Design review of a nanobody against competence protein ComL

The target is competence protein ComL from an unclassified Halomonas, possibly a single domain of it.

Target sequence: MTGKTARAAASRFIRLHPTHPQADYALYMRGLSSWQAGRFSLERLRLIDISKRDLGASRDAYTDFRELVSRYPDSEYAPDAQQRIIYLRNLLARHELHVADFYLRKGAYLAAVERGRWVVENFPEAEATRDALAVMVEGYLGLDMRDRAREVLQVLIENDPGNERLRGRTFRPQHVSAESLSA

Starting nanobody, numbered sequentially rather than by an antibody scheme: QVQLVESGGGVVQPGRSLRLSCAASGSVSSIYTMGWYRQAPGKQRELVASIDKDGILKNYADSVKGRFTISRDNSKNTMYLQMNSLKPEDTAVYYCYAKAAAWTEGVIPYLYTYWGQGTQVTVSS

Computed backbone of the complex, before any changes:
């Protein structure tokens, strides 16, 4: 609530005064308000992995910090915003993978594959993206699409040969009742 | 599927500037990161600068911070490296690179790094 009010006030200021010397600060504060709203409770106590929650405020923060760096690249706040963008990108990618994992457990294999695909397409830089490949392999195994699973497995091996789901060139499903897959 | 062509290298005096260009062609929509590596004779290739797809996240080697600026013109699918205050230590072959995520038949991802052929930059009296 407080973050939403501060966001609205900052948005009005930036819209009305885009060349004001403090416009970069206003945009930074808009992003920080959304950042704090997305992190205000249980993650600080390490009780719940924040990436498993609805991340609307975190998506807003991601957008705000990207806008700051785009519009005001020389801002004194740009270095901090860039670090927060990297964090948020990884958080958002991890969230999609938690959703995909839920789909694997429920037998919704196509939905899991589509979520893994979305992560690779939208967050190829994120740490979690290599795990998205593993989700796709397992989702295709659940669909009994072993040839496609094998094709993605080759990509996983090439990009993350140390992935915990691999033993050598063999993939070990976690949720799906399927035989291990060798590349 | 992605071809990269560098240009703009040359011989310049210390303290002067050069602007390198890297034109991308082919499956350019699949590119998510572009950047520059350089390699001096007898040395390992080192990262100089990188830029994300939107031009927002930029990264620089410590040795070039404040002197080099990376940028991107999406309308021309071209990335630039503005090199100011050049030093003899900047002498190297500069290679453009691009990281791409592509899809075969919309279902199989490929994560690739593509390289240009390089352009020589020489900083000497």
């Amino acid at each position: 609530m407080t973050g939403k009010t501060a966001r609205a006030a900052a948005s009005r200021f930036i819209r009305l005064h885009p060349t004001h010397p403090q416009a970069d600060y206003a945009l930074y504060m808009r992003g920080l308000s959304s950042w704090q709203a997305g992190r205000f409770s249980l993650e600080r106590l390490r009780l719940i992995d924040i990436s498993k929650r609805d991340l609307g405020a975190s998506r807003d923060a991601y957008t705000d910090f990207r806008e700051l760096v785009s519009r005001y690249p020389d801002s004194e706040y740009a270095p901090d915003a860039q670090q927060r963008i990297i964090y948020l990108r990884n958080l958002l990618a991890r969230h999609e993978l938690h959703v995909a994992d839920f789909y694997l457990r429920k037998g919704a294999y196509l939905a899991a594959v589509e979520r893994g695909r979305w992560v690779v397409e939208n967050f190829p830089e994120a740490e979690a993206t290599r795990d998205a490949l593993a989700v796709m392999v397992e989702g295709y195994l659940g669909l009994d699409m072993r040839d496609r699973a094998r094709e993605v497995l080759q990509v996983l091996i090439e990009n993350d040969p140390g992935n915990e789901r691999l033993r050598g060139r063999t993939f070990r499903p976690q949720h799906v009742s399927a035989e291990s897959l060798s590349a | 599927q992605v071809q990269l062509v560098e240009s703009g290298g040359g011989v310049v005096q210390p303290g002067r500037s050069l602007r390198l260009s890297c034109a991308a062609s082919g499956s350019v929509s699949s590119i998510y990161t572009m950047g520059w590596y350089r390699q001096a004779p007898g040395k390992q290739r080192e990262l100089v600068a990188s830029i994300d797809k939107d031009g927002i996240l930029k990264n620089y080697a410590d040795s070039v911070k404040g002197r080099f600026t990376i940028s991107r013109d999406n309308s021309k699918n071209t990335m630039y490296l503005q090199m100011n205050s050049l030093k003899p230590e900047d002498t190297a072959v500069y290679y453009c690179y691009a990281k791409a995520a592509a899809w075969t038949e919309g279902v199989i991802p490929y994560l690739y790094t593509y390289w240009g052929q390089g352009t020589q930059v020489t900083v000497s009296s």

However plausible they look, all structures and binding effects here are computed, not measured.

The first mutant, Tyr32→Ser in the nanobody's CDR1, is predicted to be strongly deleterious. In the parent, the best design so far, the tyrosine lies against Pro124 and Glu125 in a target loop. With serine, the nanobody cannot be placed reliably, probably because so small a side chain leaves that loop uncovered.

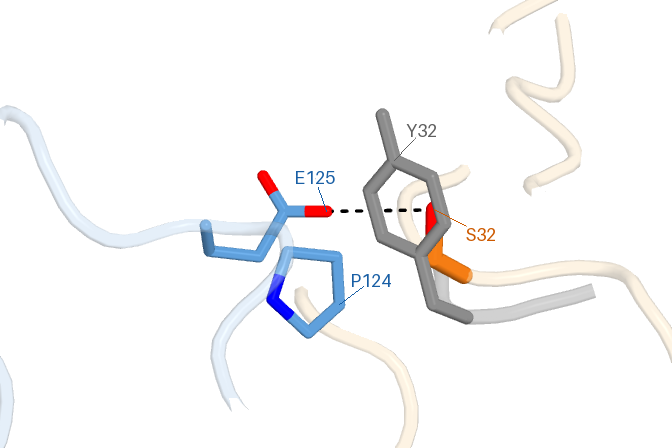
Tyr32→Ser beside target Pro124 and Glu125, with the old side chain gray, the new one orange and target residues blue. Here and below, any dashes link polar atoms that lie close in one sampled model; the text goes by what most predictions agree on, which may be fewer bonds.

Combining Asp54→Tyr in CDR2 with Leu111→Ile in CDR3 gives a mutant that ranks far worse. The parent's Asp54 forms a salt bridge with target Arg66, and its Leu111 touches target Asn159. The mutant's position is uncertain. Losing the charge pair is a plausible cause, though the swaps are not tested separately.

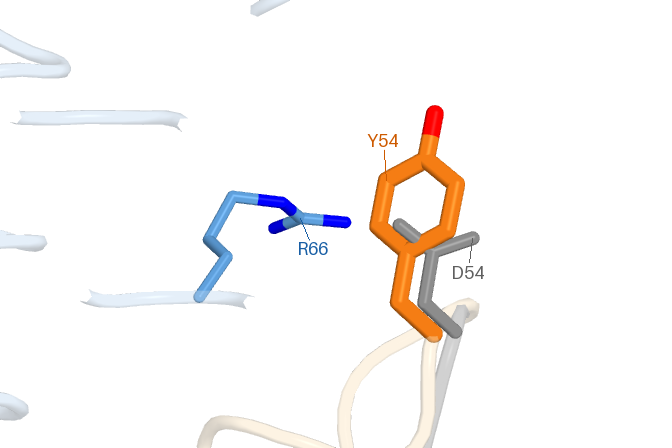
Asp54→Tyr near target Arg66, with the mutant laid onto the parent's pose.

Trp103→Lys, in CDR3, is predicted to impair binding. The tryptophan rests on Arg117, Val120 and Glu121 along a target helix, whereas the lysine mutant finds no dependable arrangement. Lysine could in principle pair with Glu121, but it lacks the broad indole face and brings positive charge toward Arg117.

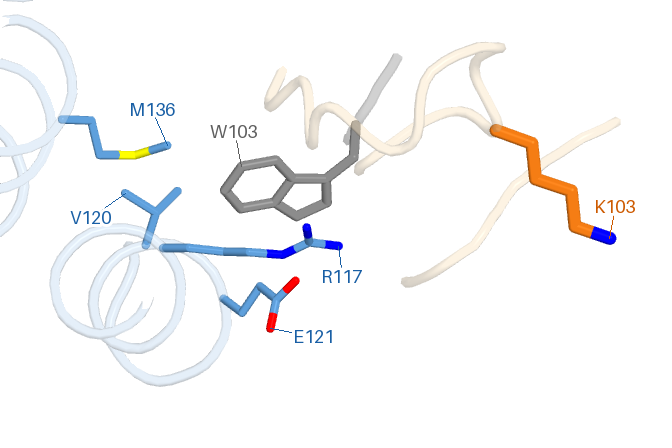
Lys103 replacing tryptophan, overlaid on the parent's pose by target Arg117, Val120, Glu121 and Met136.

With Trp103→Arg and Leu111→Asn together, the modelled interaction gets weaker. Both swaps put polar groups in place of largely nonpolar ones, at the target's Arg117 helix and Asn159 respectively, and no trustworthy complex emerges. Arginine may share lysine's shortcomings at 103, but the asparagine could also contribute.

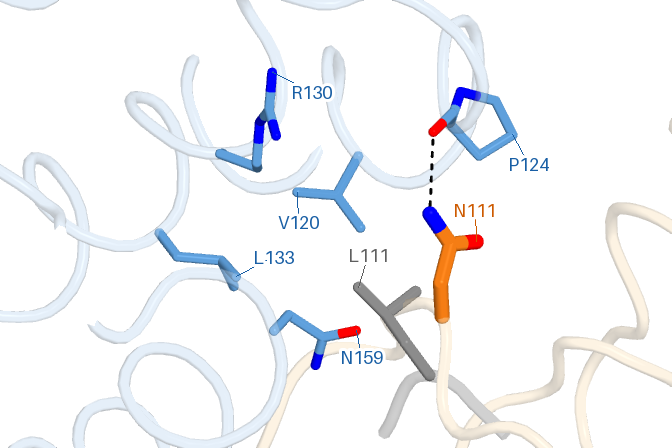
Leu111→Asn among target Val120, Pro124, Arg130, Leu133 and Asn159.

The pair Tyr32→Ile and Leu57→Ile is predicted to be severely damaging. It removes the ring beside target Pro124 and reshapes the CDR2 leucine that nestles against target Gln82, Ile85 and Ile86. The binding mode becomes unclear. Both positions stay hydrophobic, which suggests that shape matters for at least one of them.

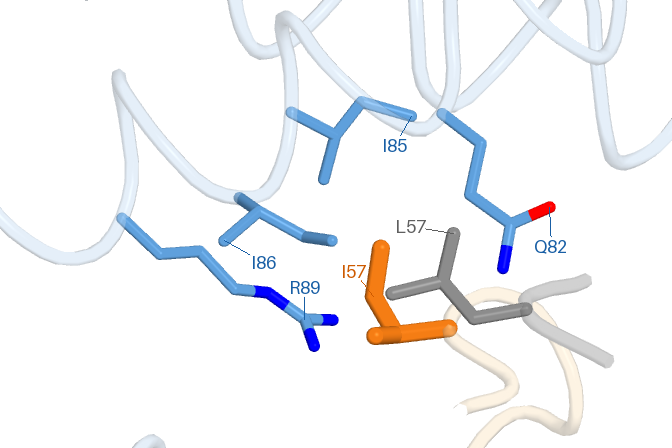
Leu57→Ile next to target Gln82, Ile85, Ile86 and Arg89.

Lys58→Glu, in CDR2, ranks worse than the parent. The lysine has no persistent partner on the target, yet reversing its charge leaves the nanobody's placement in doubt. The contacts do not explain this result.

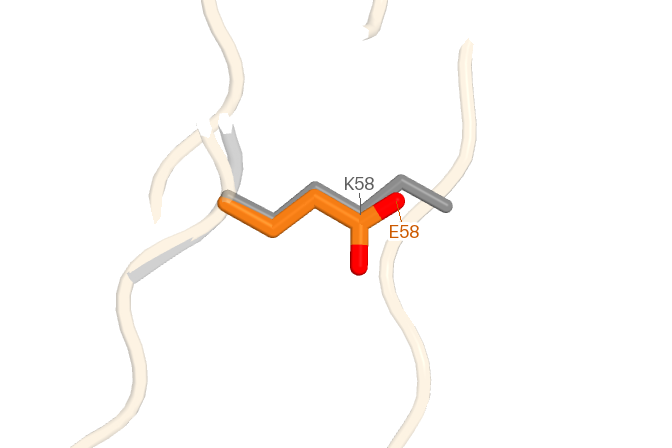
Lys58→Glu superimposed on the parent's pose, with no target residue near enough to draw.

On its own, Asp54→Trp is predicted to impair binding greatly. The nanobody gives up its salt bridge to target Arg66, and the complex is no longer well defined. Together with the tyrosine mutant, this suggests that a bulky, uncharged ring is a poor substitute for the carboxylate.

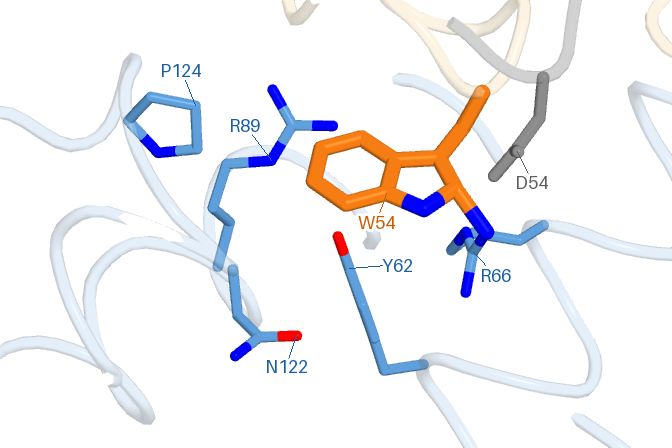
Asp54→Trp amid target Tyr62, Arg66, Arg89, Asn122 and Pro124.

Glu105→Asp, in CDR3, is predicted to be beneficial. Neither acid touches the target consistently in these models, so the contacts offer no reason for the gain. The swap keeps the charge and shortens the side chain by a methylene, which might affect how the loop sits. Asp105 is carried forward.

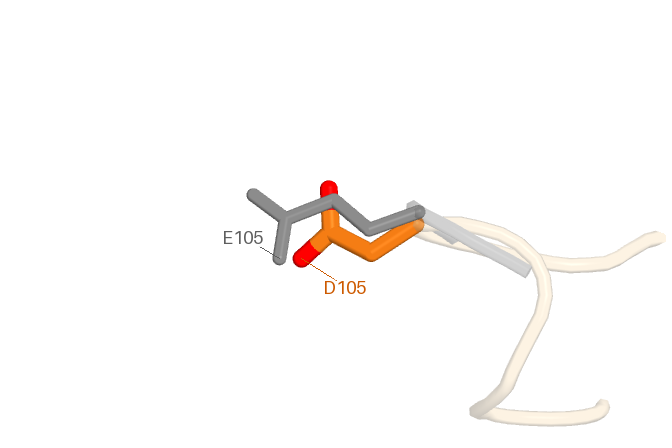
Glu105→Asp, with no target residue within drawing range.

The mutant carrying Ile56→Glu and Ile108→Asp ranks far below the new parent. Ile56, in CDR2, lies against target Arg66, Val69 and Ser70, while Ile108, in CDR3, meets target Arg148, Glu151 and Val152. With the acids, no convincing complex forms. Each site offers an arginine, but each also has a valine, and the loss of nonpolar contact at one or both probably outweighs any charge attraction.

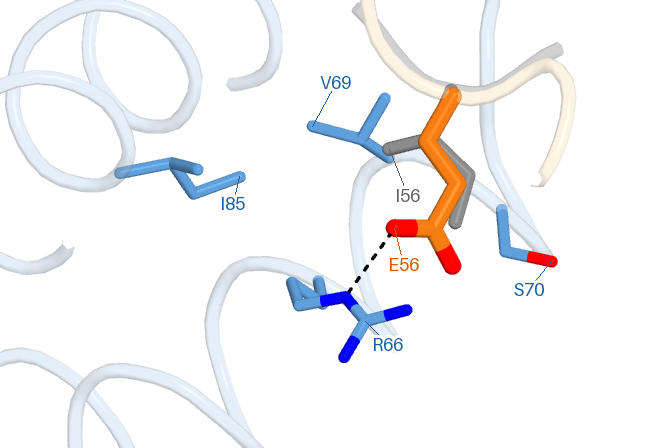
Ile56→Glu facing target Arg66, Val69, Ser70 and Ile85.

Thr33→Asn in CDR1, together with Val107→Leu in CDR3, is predicted to improve binding. Threonine had no lasting contact, whereas asparagine reaches target Glu125 and hydrogen bonds to it, as an amide readily does with a carboxylate. Leu107 keeps the backbone hydrogen bond to target Tyr140 but loses valine's contact with Arg148. Nearby, the nanobody's Pro109 now meets Val120, Tyr110 hydrogen bonds to Glu151, and Leu111 reaches Val155. Either swap could be responsible, and both join the parent.

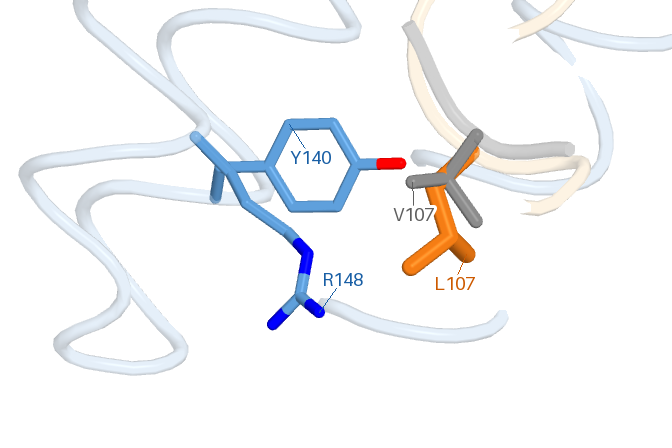
Val107→Leu alongside target Tyr140 and Arg148.

When Ile56→Met is paired with Tyr110→Arg in CDR3, the modelled interaction gets weaker. Methionine retains isoleucine's contacts with target Val69 and Ser70, adding Arg66 and a backbone hydrogen bond to Gln82. Arginine turns tyrosine's hydrogen bond with target Glu151 into a salt bridge and still touches Val155. The nanobody's Trp103 gains Met136, and its Pro109 shifts from Val120 to Val152. These changes look mostly favorable and do not account for the decline.

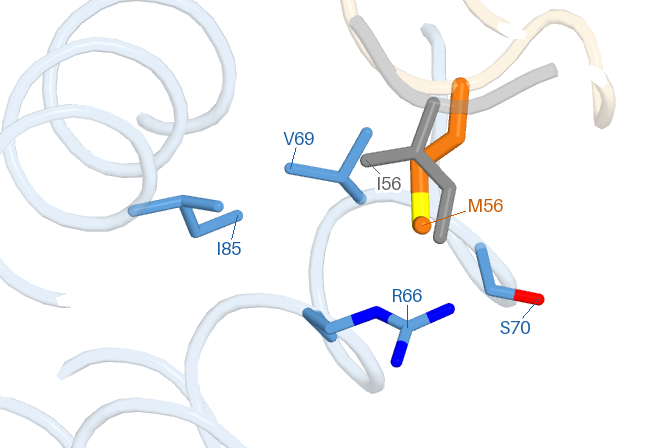
Ile56→Met by target Arg66, Val69, Ser70 and Ile85.

Ala101→Leu, in CDR3, is predicted to be advantageous. Alanine made no regular contact, but the longer leucine reaches target Val120, a natural hydrophobic partner. The nanobody's Trp103 also gains a hydrogen bond to Glu121 and contact with Met136, although Leu111 slips away from Val155. The leucine probably fills a gap and helps seat the tryptophan. It is kept.

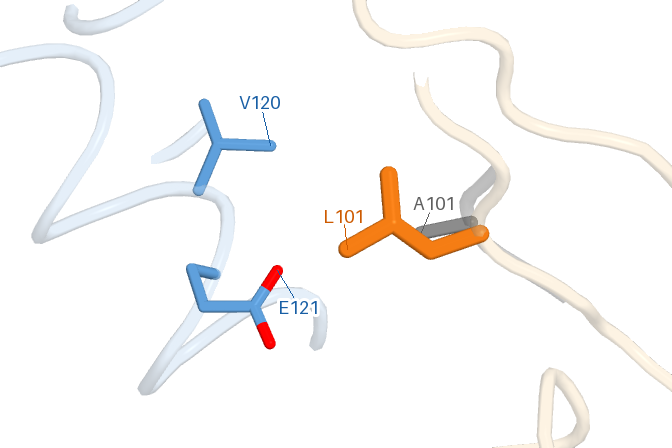
Ala101→Leu near target Val120 and Glu121.

Asp52→Glu in CDR2, with Leu111→Ile, is predicted to be neutral, so the parent stays. Its Asp52 pairs with target Arg66 while sitting near the like charge of Glu125. Glutamate pairs with Arg89 instead and now touches Glu125, apparently trading one salt bridge for another without escaping the repulsion. Ile111 keeps leucine's contact with target Asn159. Its acceptance here points toward Tyr54 as the trouble in the earlier pairing, although the parent has since changed.

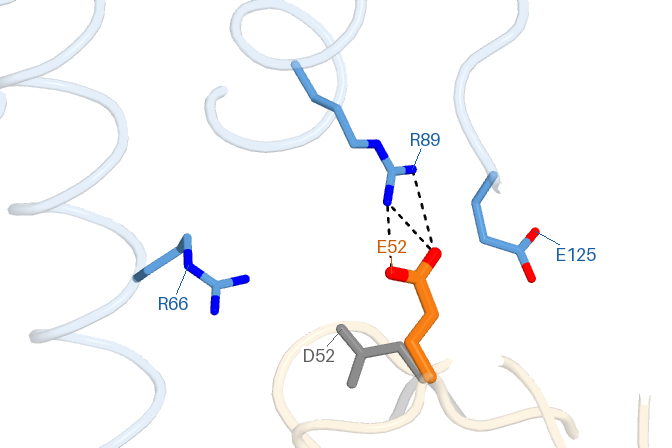
Asp52→Glu among target Arg66, Arg89 and Glu125.

Reversing the charge with Asp52→Lys ranks worse. The lysine forms a salt bridge with target Glu125, as does the nanobody's Lys99, but the link to Arg66 is gone and the new positive charge lies near Arg89. In this mixed patch, pairing with an arginine seems to be worth more than satisfying the glutamate.

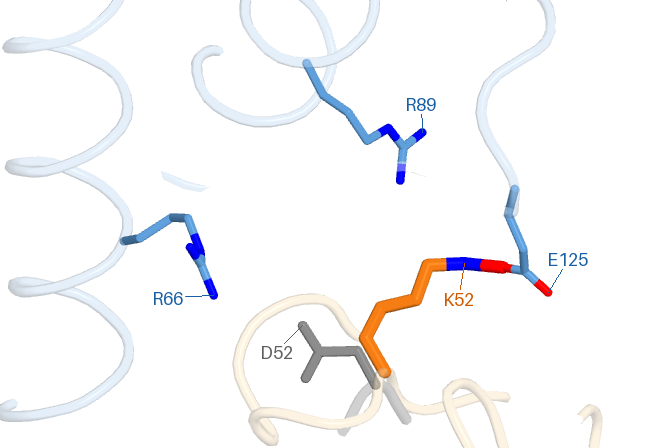
Asp52→Lys with target Arg66, Arg89 and Glu125.

The modelled interaction gets stronger with Ala102→Thr and Leu111→Phe, both in CDR3. Position 102 has no stable target contact before or after. Phenylalanine leaves leucine's polar neighbor, target Asn159, for the hydrophobic Leu133 and Val155, and the nanobody's Leu107 settles against Tyr140. The ring's better-matched surroundings are the likelier explanation, but an indirect effect of threonine cannot be excluded. Both swaps are carried forward.

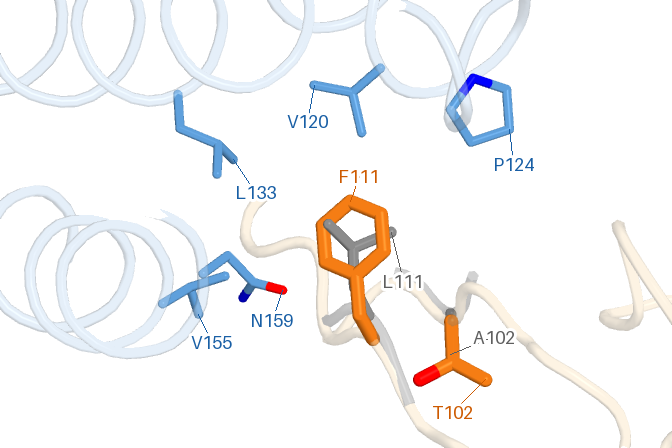
Leu111→Phe and Ala102→Thr, with target Val120, Pro124, Leu133, Val155 and Asn159.

Tyr32→Phe is predicted to be tolerated, with no clear gain, and the parent keeps tyrosine. Phenylalanine covers target Pro124 and Glu125 just as tyrosine does. Set beside the serine and isoleucine mutants, this suggests that the aromatic ring matters and the hydroxyl is dispensable.

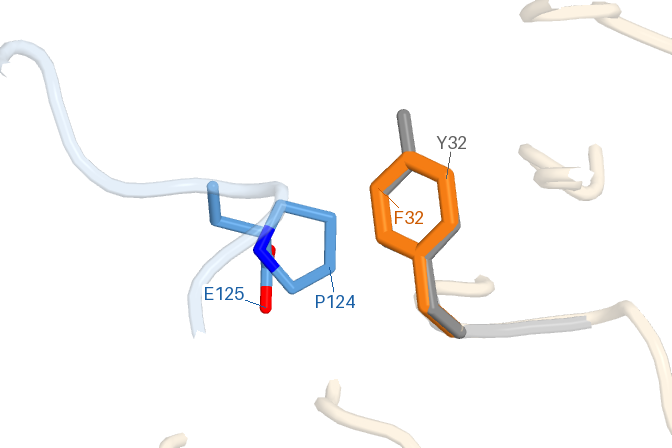
Tyr32→Phe against target Pro124 and Glu125.

Asp54→Glu combined with Tyr110→Arg ranks about level with the parent and is not adopted. Glutamate preserves the salt bridge to target Arg66, consistent with a need for negative charge at 54. Arg110 exchanges tyrosine's contact with target Val155 for a salt bridge to Glu151. Meanwhile the nanobody's Asp105 comes against Arg148 and its Phe111 loses Leu133, so gains and losses may cancel.

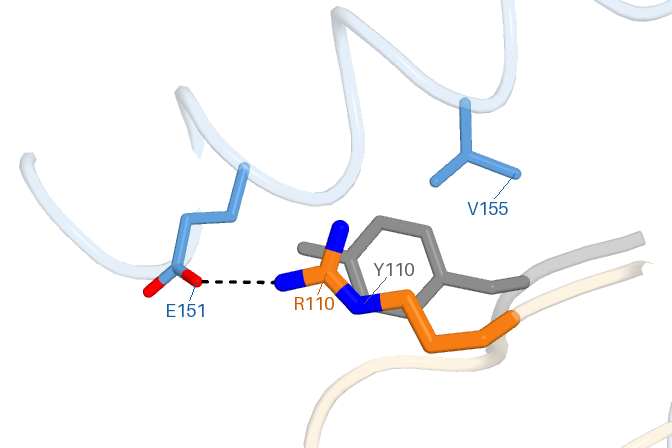
Tyr110→Arg beside target Glu151 and Val155.

Gly106→Trp with Pro109→Leu, both in CDR3, is predicted to be highly deleterious. Position 106 keeps its backbone hydrogen bond to target Arg117, but Leu109 only grazes Val155, where proline sat against Val120 and Met136. The nanobody's Trp103 loses its contact with Val120 and its hydrogen bond to Glu121, and Leu57 parts from Ile86. Glycine permits unusual backbone angles and proline restricts them, so replacing either may distort the loop.

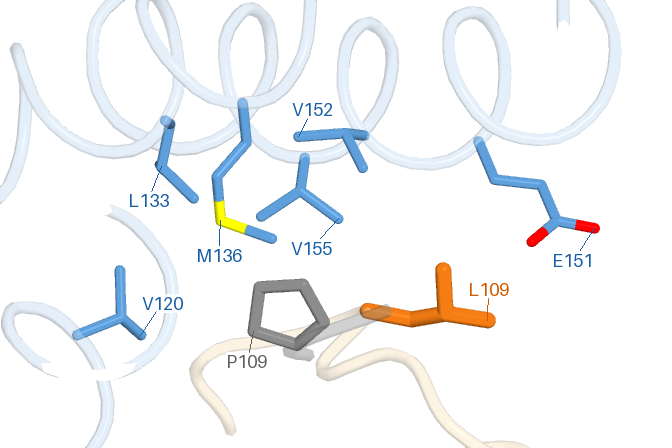
Pro109→Leu surrounded by target Val120, Leu133, Met136, Glu151, Val152 and Val155.

The best design overall carries Thr33→Asn, Ala101→Leu, Ala102→Thr, Glu105→Asp, Val107→Leu and Leu111→Phe. It ranks far better than the start, and its interface is predicted with confidence.

Final sequence: QVQLVESGGGVVQPGRSLRLSCAASGSVSSIYNMGWYRQAPGKQRELVASIDKDGILKNYADSVKGRFTISRDNSKNTMYLQMNSLKPEDTAVYYCYAKALTWTDGLIPYFYTYWGQGTQVTVSS

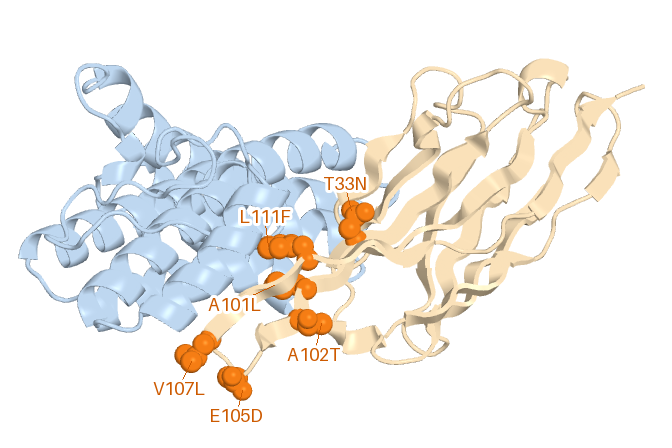
The whole final complex, with the target pale blue, the nanobody pale orange and side chains that differ from the start as orange spheres.

Against this target, the predictions favor a largely hydrophobic CDR3. Leucine at 101, tryptophan at 103 and proline at 109 gather around target Val120, with the latter two also reaching Met136. Isoleucine at 108 meets Val152, tyrosine at 110 meets Val155, and phenylalanine at 111 spans Leu133 and Val155. The backbone at 106 and 107 hydrogen bonds to target Arg117 and Tyr140. Aspartate is preferred to glutamate at 105, and in the final model it pairs with target Arg148.

In the other loops, the models favor an aromatic ring at 32 over target Pro124, with Asn33 bonding to Glu125. They prefer acids of either length at 52 and 54, near target Arg66 and Arg89, and retain Ile56 and Leu57 against Val69, Ile85 and Ile86. Lys58, whose backbone bonds to target Gln82 in the final model, is also best kept.

The predictions argue against serine at 32, lysine at 52, large aromatics at 54, glutamate at 58 and basic residues in place of Trp103. They also discourage acids at 56 and 108 and bulky replacements for Gly106 and Pro109, though these were tried only in pairs. A new salt bridge alone is a poor guide here, since the mutants that introduce one at 52 or 110 rank no better than their parents.